User: Which surface of the YdeI/OmpD-associated family protein does this nanobody cover?

Target: MKAYIHEAIEVEKAGLKVDVNKNIELNIPEELQKKFDEIPALKTAFEALTPGRQRAYTLYFSQAKQSKTRESRVEKYVQKILDGKGLKD

Starting nanobody: EVQLQASGGGLVQPGGSLRLSCAASGITVSDYAMSWYRQAPGKQREVVATISRNGKTNYQDSVEGRFTISRDMAKNTVYLQMNSLKPEDTAVYFCNAITSDGRILLYWGQGTQVTVSS

The predicted pose of the binder on its target:
């Protein structure tokens, strides 16, 4: 019985560390994710941006409290993202 | 009226090459982000390459290094040079334009069939 408990504890520790690191990266707003589904080319271009540029866009889109405003912000920046440019470029 | 006509597909052996063409009328290709998509039987349509208005390119991971998207302004045409072709590249290929509001202009037509088989 003790060997099974020891193995379970080691697996949980390894999994927990990996999960914590992944949970910190990005919080993609629903409106941006929806646009990625509609325009797969946009997703490819966004993923090619530097992490700092990805964070800047995500924060800017998410700051709007209304979904309609978040959608409008995403639409305004589709072409700039496709051009490989950051929010302030 | 906007028309995008894809052509240049065919049957090719693994490791071979093809160049697809997308002749545009009704738009100027440099005013839009232009993309190539492909769809294999029973699969969802997927983007393989995009060229932005400013000429920046992006590729699906599985084709990067093998495919090159380009455009010829004098001919108002977008190309997809496909090298080192693999059986998994077998699909119907389509071109489209992404409008200023982020919609895709998918021009209807059959696309162009690419078949990679021994």
């Amino acid at each position: 019985m003790k060997a099974y408990i020891h193995e379970a504890i080691e697996v949980e520790k390894a999994g927990l560390k990996v999960d914590v690191n992944k949970n910190i990266e990005l919080n993609i707003p629903e409106e941006l994710q929806k646009k990625f589904d509609e325009i797969p080319a946009l997703k490819t271009a966004f993923e090619a941006l530097t992490p700092g540029r990805q964070r800047a866009y995500t924060l800017y889109f998410s700051q709007a409290k209304q979904s309609k405003t978040r959608e409008s912000r995403v639409e305004k920046y589709v072409q700039k993202i496709l051009d490989g440019k950051g929010l302030k470029d | 009226e906007v028309q995008l006509q894809a052509s240049g597909g065919g049957l090719v052996q693994p490791g071979g090459s093809l160049r697809l063409s997308c002749a545009a009328s009704g738009i100027t290709v440099s005013d839009y982000a232009m993309s190539w998509y492909r769809q294999a039987p029973g699969k969802q349509r997927e983007v393989v390459a995009t060229i932005s208005r400013n000429g920046k390119t992006n590729y699906q991971d599985s084709v990067e290094g093998r495919f090159t998207i380009s455009r010829d302004m004098a001919k108002n045409t977008v190309y997809l040079q496909m090298n080192s072709l693999k059986p998994e590249d077998t699909a119907v290929y389509f071109c489209n334009a992404i409008t200023s509001d982020g919609r895709i202009l998918l021009y209807w037509g059959q696309g162009t069939q690419v078949t990679v088989s021994s």

Expert: It covers a mostly helical patch, including the target's nonpolar I39, P40, A41 and L82 and polar Q79 and D83. Numbering runs sequentially along each chain, without an antibody scheme. Every structure and outcome here is computed rather than measured.

User: With Y59→R and D101→H, would the nanobody lose grip on the target?

Expert: No, its predicted grip stays about the same. In CDR2, Y59 only grazes target T44, and arginine finds no lasting partner. Neither does aspartate or histidine at 101 in CDR3. The starting design stays.

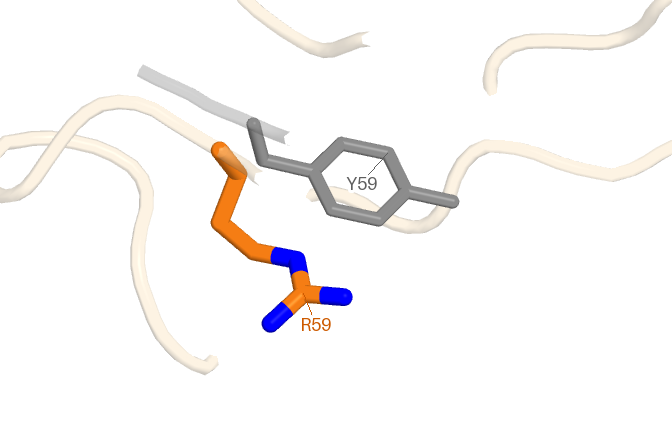
Y59→R, with the old side chain gray and the new one orange; target residues, blue in close-ups, are too distant to appear. Here and below, any dashes link polar atoms that lie close in one sampled model; the text counts only contacts that most of the models share.

User: Does S35→G reduce affinity?

Expert: Yes, predicted affinity falls sharply. This CDR1 serine only brushes target A41, yet the mutant has no reliable pose. Glycine's flexibility might unsettle the binder, but that light contact doesn't explain the loss.

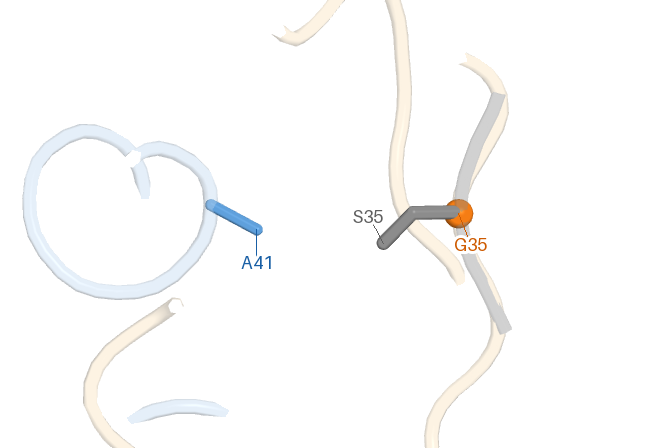
S35→G laid onto the earlier pose, beside target A41.

User: Suppose I98→L and S100→A were present. Would it be a poorer binder?

Expert: No, it is predicted to be better, and becomes the best design so far. In CDR3, L98 keeps isoleucine's contact with target I39 but loses L82. Where S100 skimmed target E75 and Q79, alanine rests against V78, a plausible nonpolar match. Binder S52 gains target L82, while binder R53 loses its salt bridge to D83. Neither substitution can be credited alone.

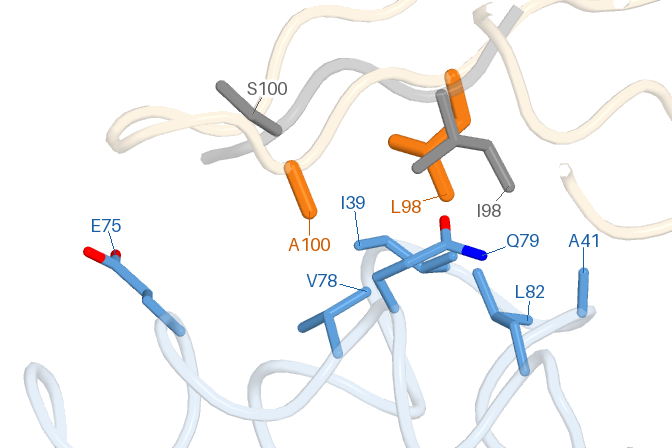
I98→L and S100→A, with target I39, V78, Q79 and L82.

User: Is T50→A enhancing, neutral or detrimental?

Expert: Strongly detrimental, by prediction. T50 in CDR2 sits against target A41, and with alanine no dependable pose emerges. Alanine may be too small, or lack a useful polar group.

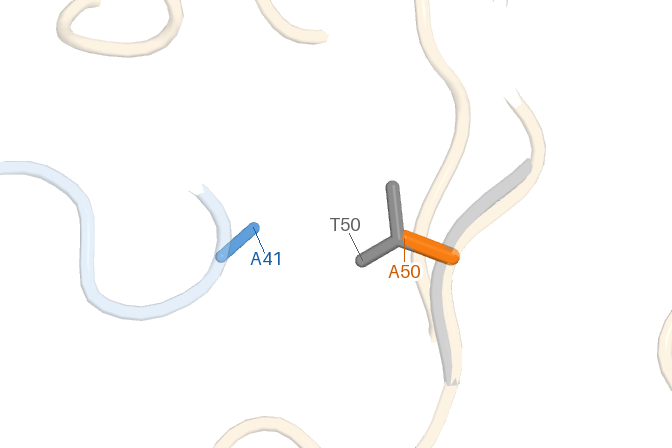
T50→A laid onto the earlier pose, beside target A41.

User: How would R53→P change the interaction?

Expert: It is expected to weaken it greatly. This CDR2 arginine lies against target Q79 and hydrogen-bonds to it. Proline cannot donate that bond and may distort the loop, and the mutant's placement is uncertain.

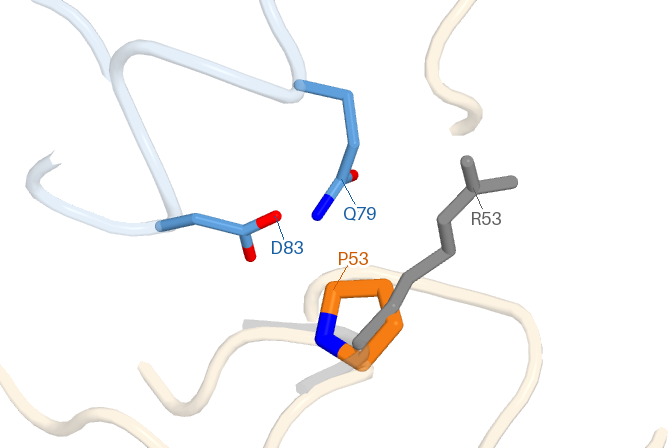
R53→P laid onto the earlier pose, with target Q79 and D83.

User: Would S35→D with S52→T compromise the hold?

Expert: Yes, severely in the prediction, with no trustworthy pose. S35 lies near target A41, while S52 in CDR2 contacts target L82 and D83 and hydrogen-bonds to the latter. A charge beside a nonpolar surface or crowding by threonine's methyl could be responsible.

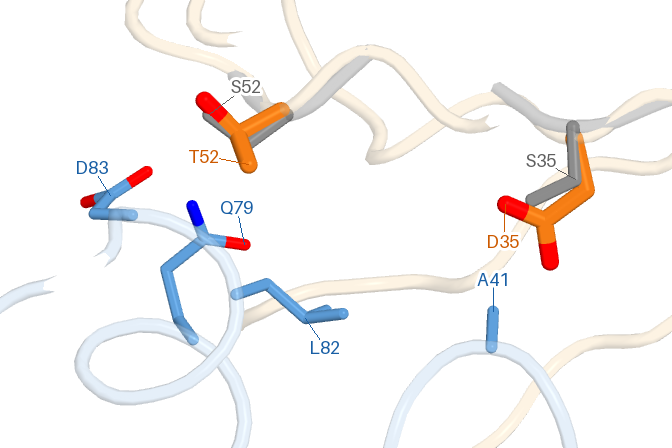
S35→D and S52→T laid onto the earlier pose, with target A41, L82 and D83.

User: Would the N58→E mutant lose grip?

Expert: Yes, its modelled grip loosens greatly, and no convincing pose remains. N58 in CDR2 lightly touches target T44, A45, A48 and L82. That uncharged patch probably offers little to compensate a carboxylate for shedding water.

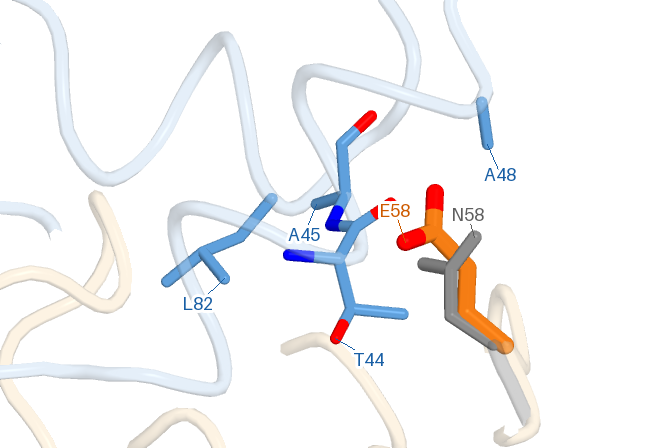
N58→E laid onto the earlier pose, with target T44, A45, A48 and L82.

User: Does A33→M reduce affinity?

Expert: Yes, computed affinity drops steeply. A33 in CDR1 just reaches target Q79 and L82. With methionine there is no reliable pose, so the contacts cannot show why.

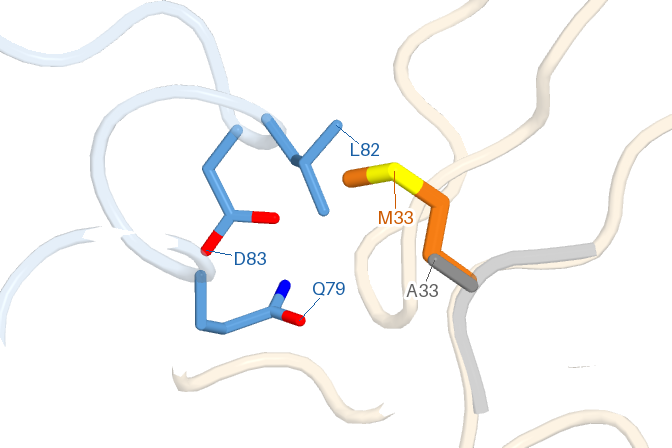
A33→M laid onto the earlier pose, with target Q79, L82 and D83.

User: Suppose A33→F were present instead. Would binding be poorer?

Expert: No, it is predicted to be better, making this the best design so far. Phenylalanine presses against target A41, A45 and L82, and the pose shifts. Binder T50 moves from target A41 to T44, binder R53 regains its salt bridge to D83, and binder L98 reaches L82. Binder S52 gives up its packing on L82 and its bond to D83. Given methionine's result, the rigid, flat ring probably matters more than bulk alone.

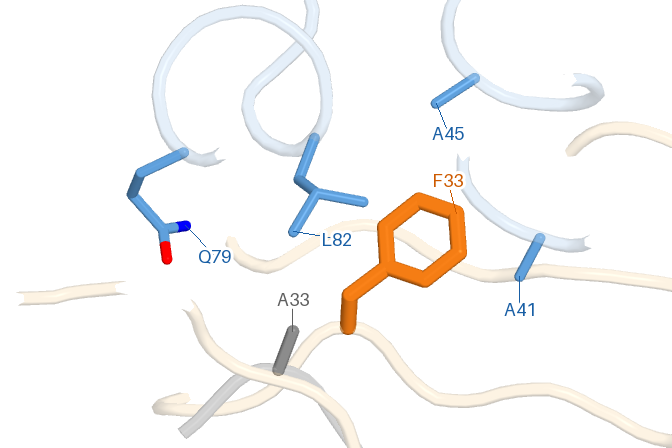
A33→F, with target A41, A45, Q79 and L82.

User: How would you classify L106→E: enhancing, neutral or detrimental?

Expert: Strongly enhancing, by prediction, so it is now the best design so far. L106 in CDR3 has no persistent target contact, while glutamate grazes target E38 and I39. Framework V47 in the binder loses target A41. These small changes don't explain so large a gain.

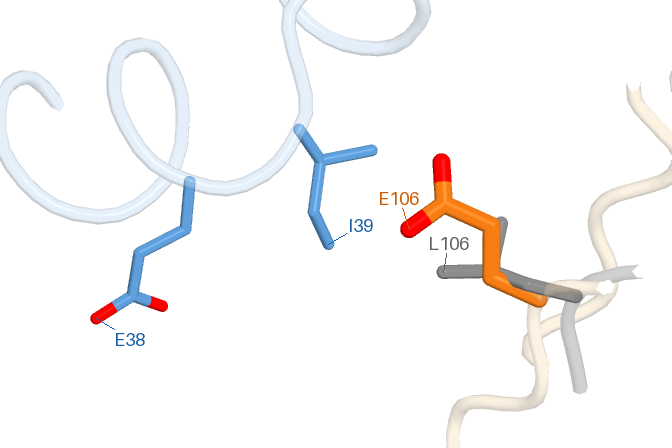
L106→E, with target E38 and I39.

User: How would reverting with F33→A and L98→I change the interaction?

Expert: It is predicted to weaken it, so neither is kept. Alanine loses the ring's contacts with target A41 and A45 and scarcely reaches L82. Isoleucine keeps target I39 but loses L82. In the binder's framework, Y37 leaves target A41 and V47 leaves T44. Thinner nonpolar packing is the likely cause.

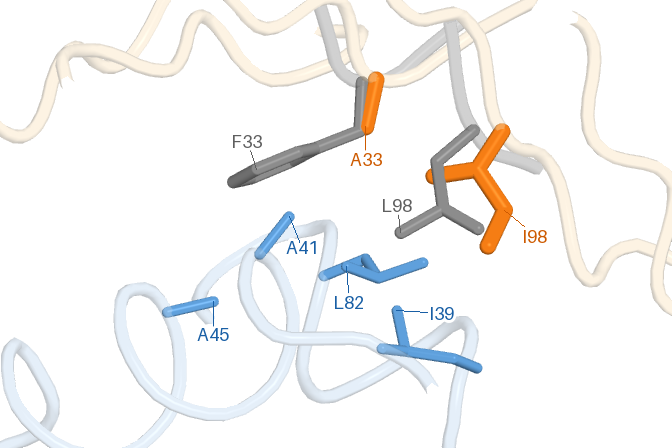
F33→A and L98→I, with target I39, A41, A45 and L82.

User: Would F33→N with S52→T compromise the hold?

Expert: Yes, the modelled hold loosens greatly. Asparagine hydrogen-bonds to target Q79 and keeps L82, but abandons A41 and A45. Threonine, like serine, only brushes L82. The pose shifts, costing binder D101 its backbone bond to Q79 and rearranging the framework contacts. The new bond may be a poor trade for the ring, though threonine could contribute.

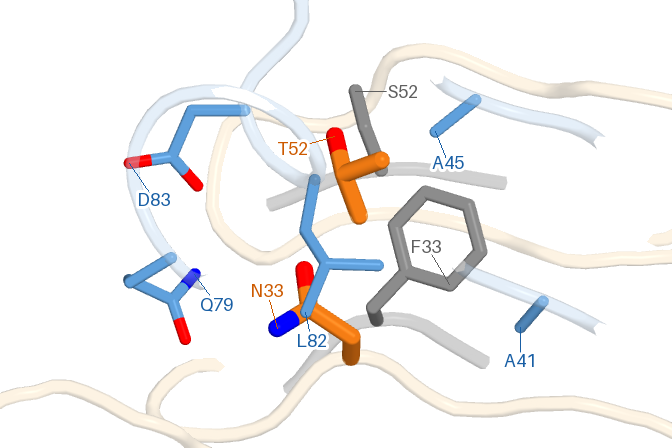
F33→N and S52→T, with target A41, A45, Q79, L82 and D83.

User: Would the A100→L mutant lose grip?

Expert: Yes, its predicted grip is far looser. Leucine keeps alanine's contact with target V78 and its backbone bond to Q79, but no longer packs against Q79. Neighbouring binder D101 loses both its bond and its packing there, and binder Y37 loses target A41. The larger side chain may push the loop out of place.

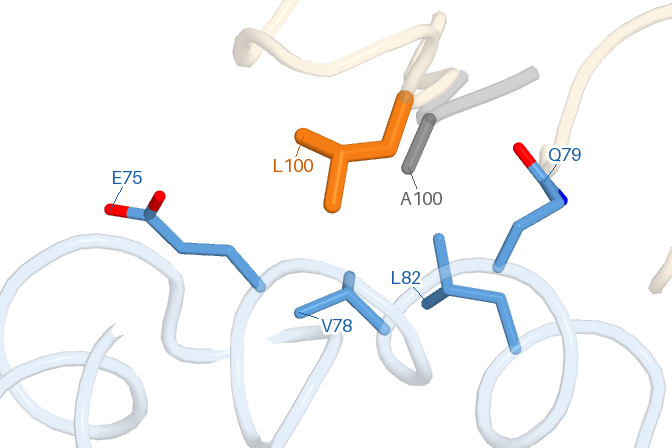
A100→L, with target E75, V78, Q79 and L82.

User: Does T50→N reduce affinity?

Expert: No, predicted affinity is about steady, and the best design so far keeps threonine. Packing against target T44 becomes a hydrogen bond to it. Binder N54 gains a bond to the target's D83 backbone, while binder Y37 loses A41. A modest polar side chain seems to suit position 50, although alanine was tried in an earlier design.

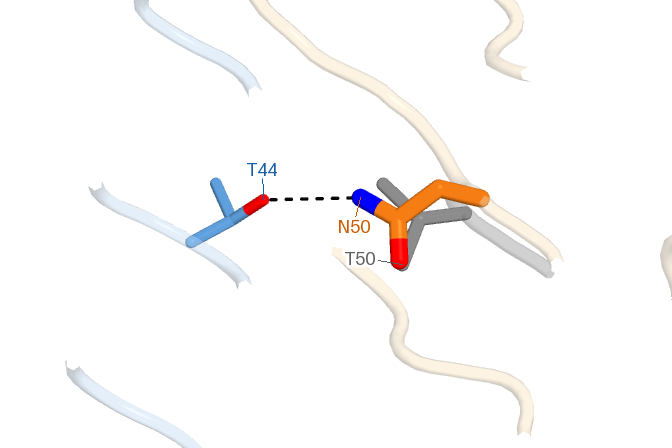
T50→N, beside target T44.

User: Suppose N58→Y and L98→I were present. Would it be a poorer binder?

Expert: Yes, it is predicted to be much poorer. Tyrosine packs against target T44 and A48, which asparagine only skims, but isoleucine again loses target L82. Binder Y37 and V47 lose target A41 and T44, respectively. The added contact may come at its neighbours' expense, though neither substitution is isolated.

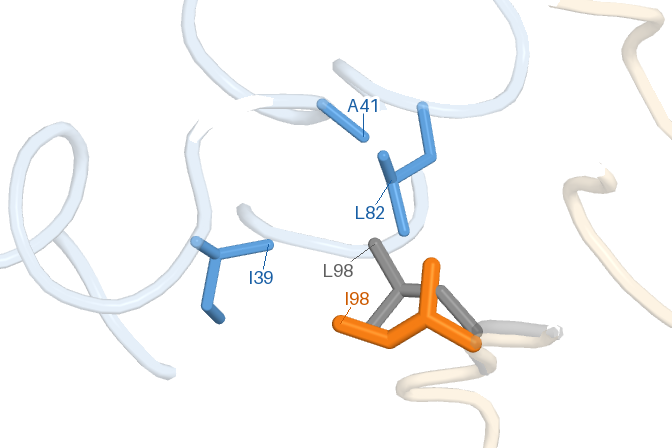
L98→I, with target I39, A41 and L82.

User: Is R53→M enhancing, neutral or detrimental?

Expert: Strongly detrimental in the prediction. Arginine lies against target Q79 and forms a salt bridge with D83. Methionine touches L82 and D83 but has no charge to pair. The pose shifts, with binder V47 losing target T44 and binder D101 its packing on Q79. Together with proline's result, this suggests a need for arginine's polar, charged tip.

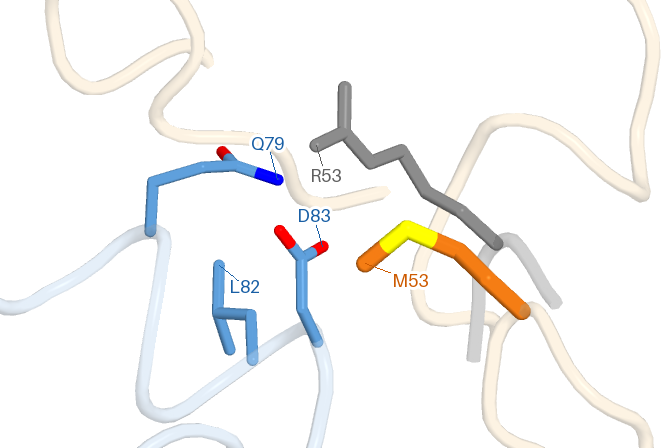
R53→M, with target Q79, L82 and D83.

User: Which design is best overall, and what does this target want?

Expert: The best carries A33→F, I98→L, S100→A and L106→E. It is predicted to bind far better than the start, with a confidently modelled interface.

Final nanobody: EVQLQASGGGLVQPGGSLRLSCAASGITVSDYFMSWYRQAPGKQREVVATISRNGKTNYQDSVEGRFTISRDMAKNTVYLQMNSLKPEDTAVYFCNALTADGRILEYWGQGTQVTVSS

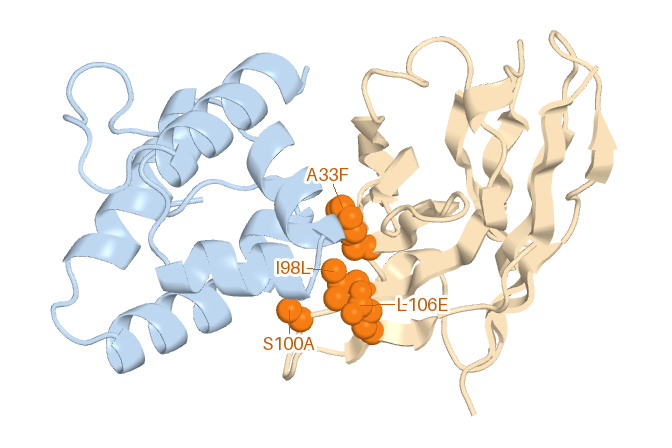
The final complex, with the target pale blue, the binder pale orange and the changed side chains as orange spheres.

The predictions favor nonpolar cover for the target's nonpolar patch: the binder's aromatic F33 on A41, A45 and L82, its L98 on I39 and L82, and its I104 on I39. Framework Y37 and V47 cover target P40, and Y37 also hydrogen-bonds to the A41 backbone.

On the polar side, they favor binder R53 paired with target D83, and a small residue at 100 against target V78, with binder T99 and the backbones of A100 and D101 bonding to Q79. Threonine or asparagine suits binder position 50 beside target T44, and glutamate is preferred to leucine at 106, for unclear reasons.

In the binder, they argue against glycine at 35, alanine at 50, glutamate at 58, methionine at 33, leucine at 100, and proline or methionine at 53.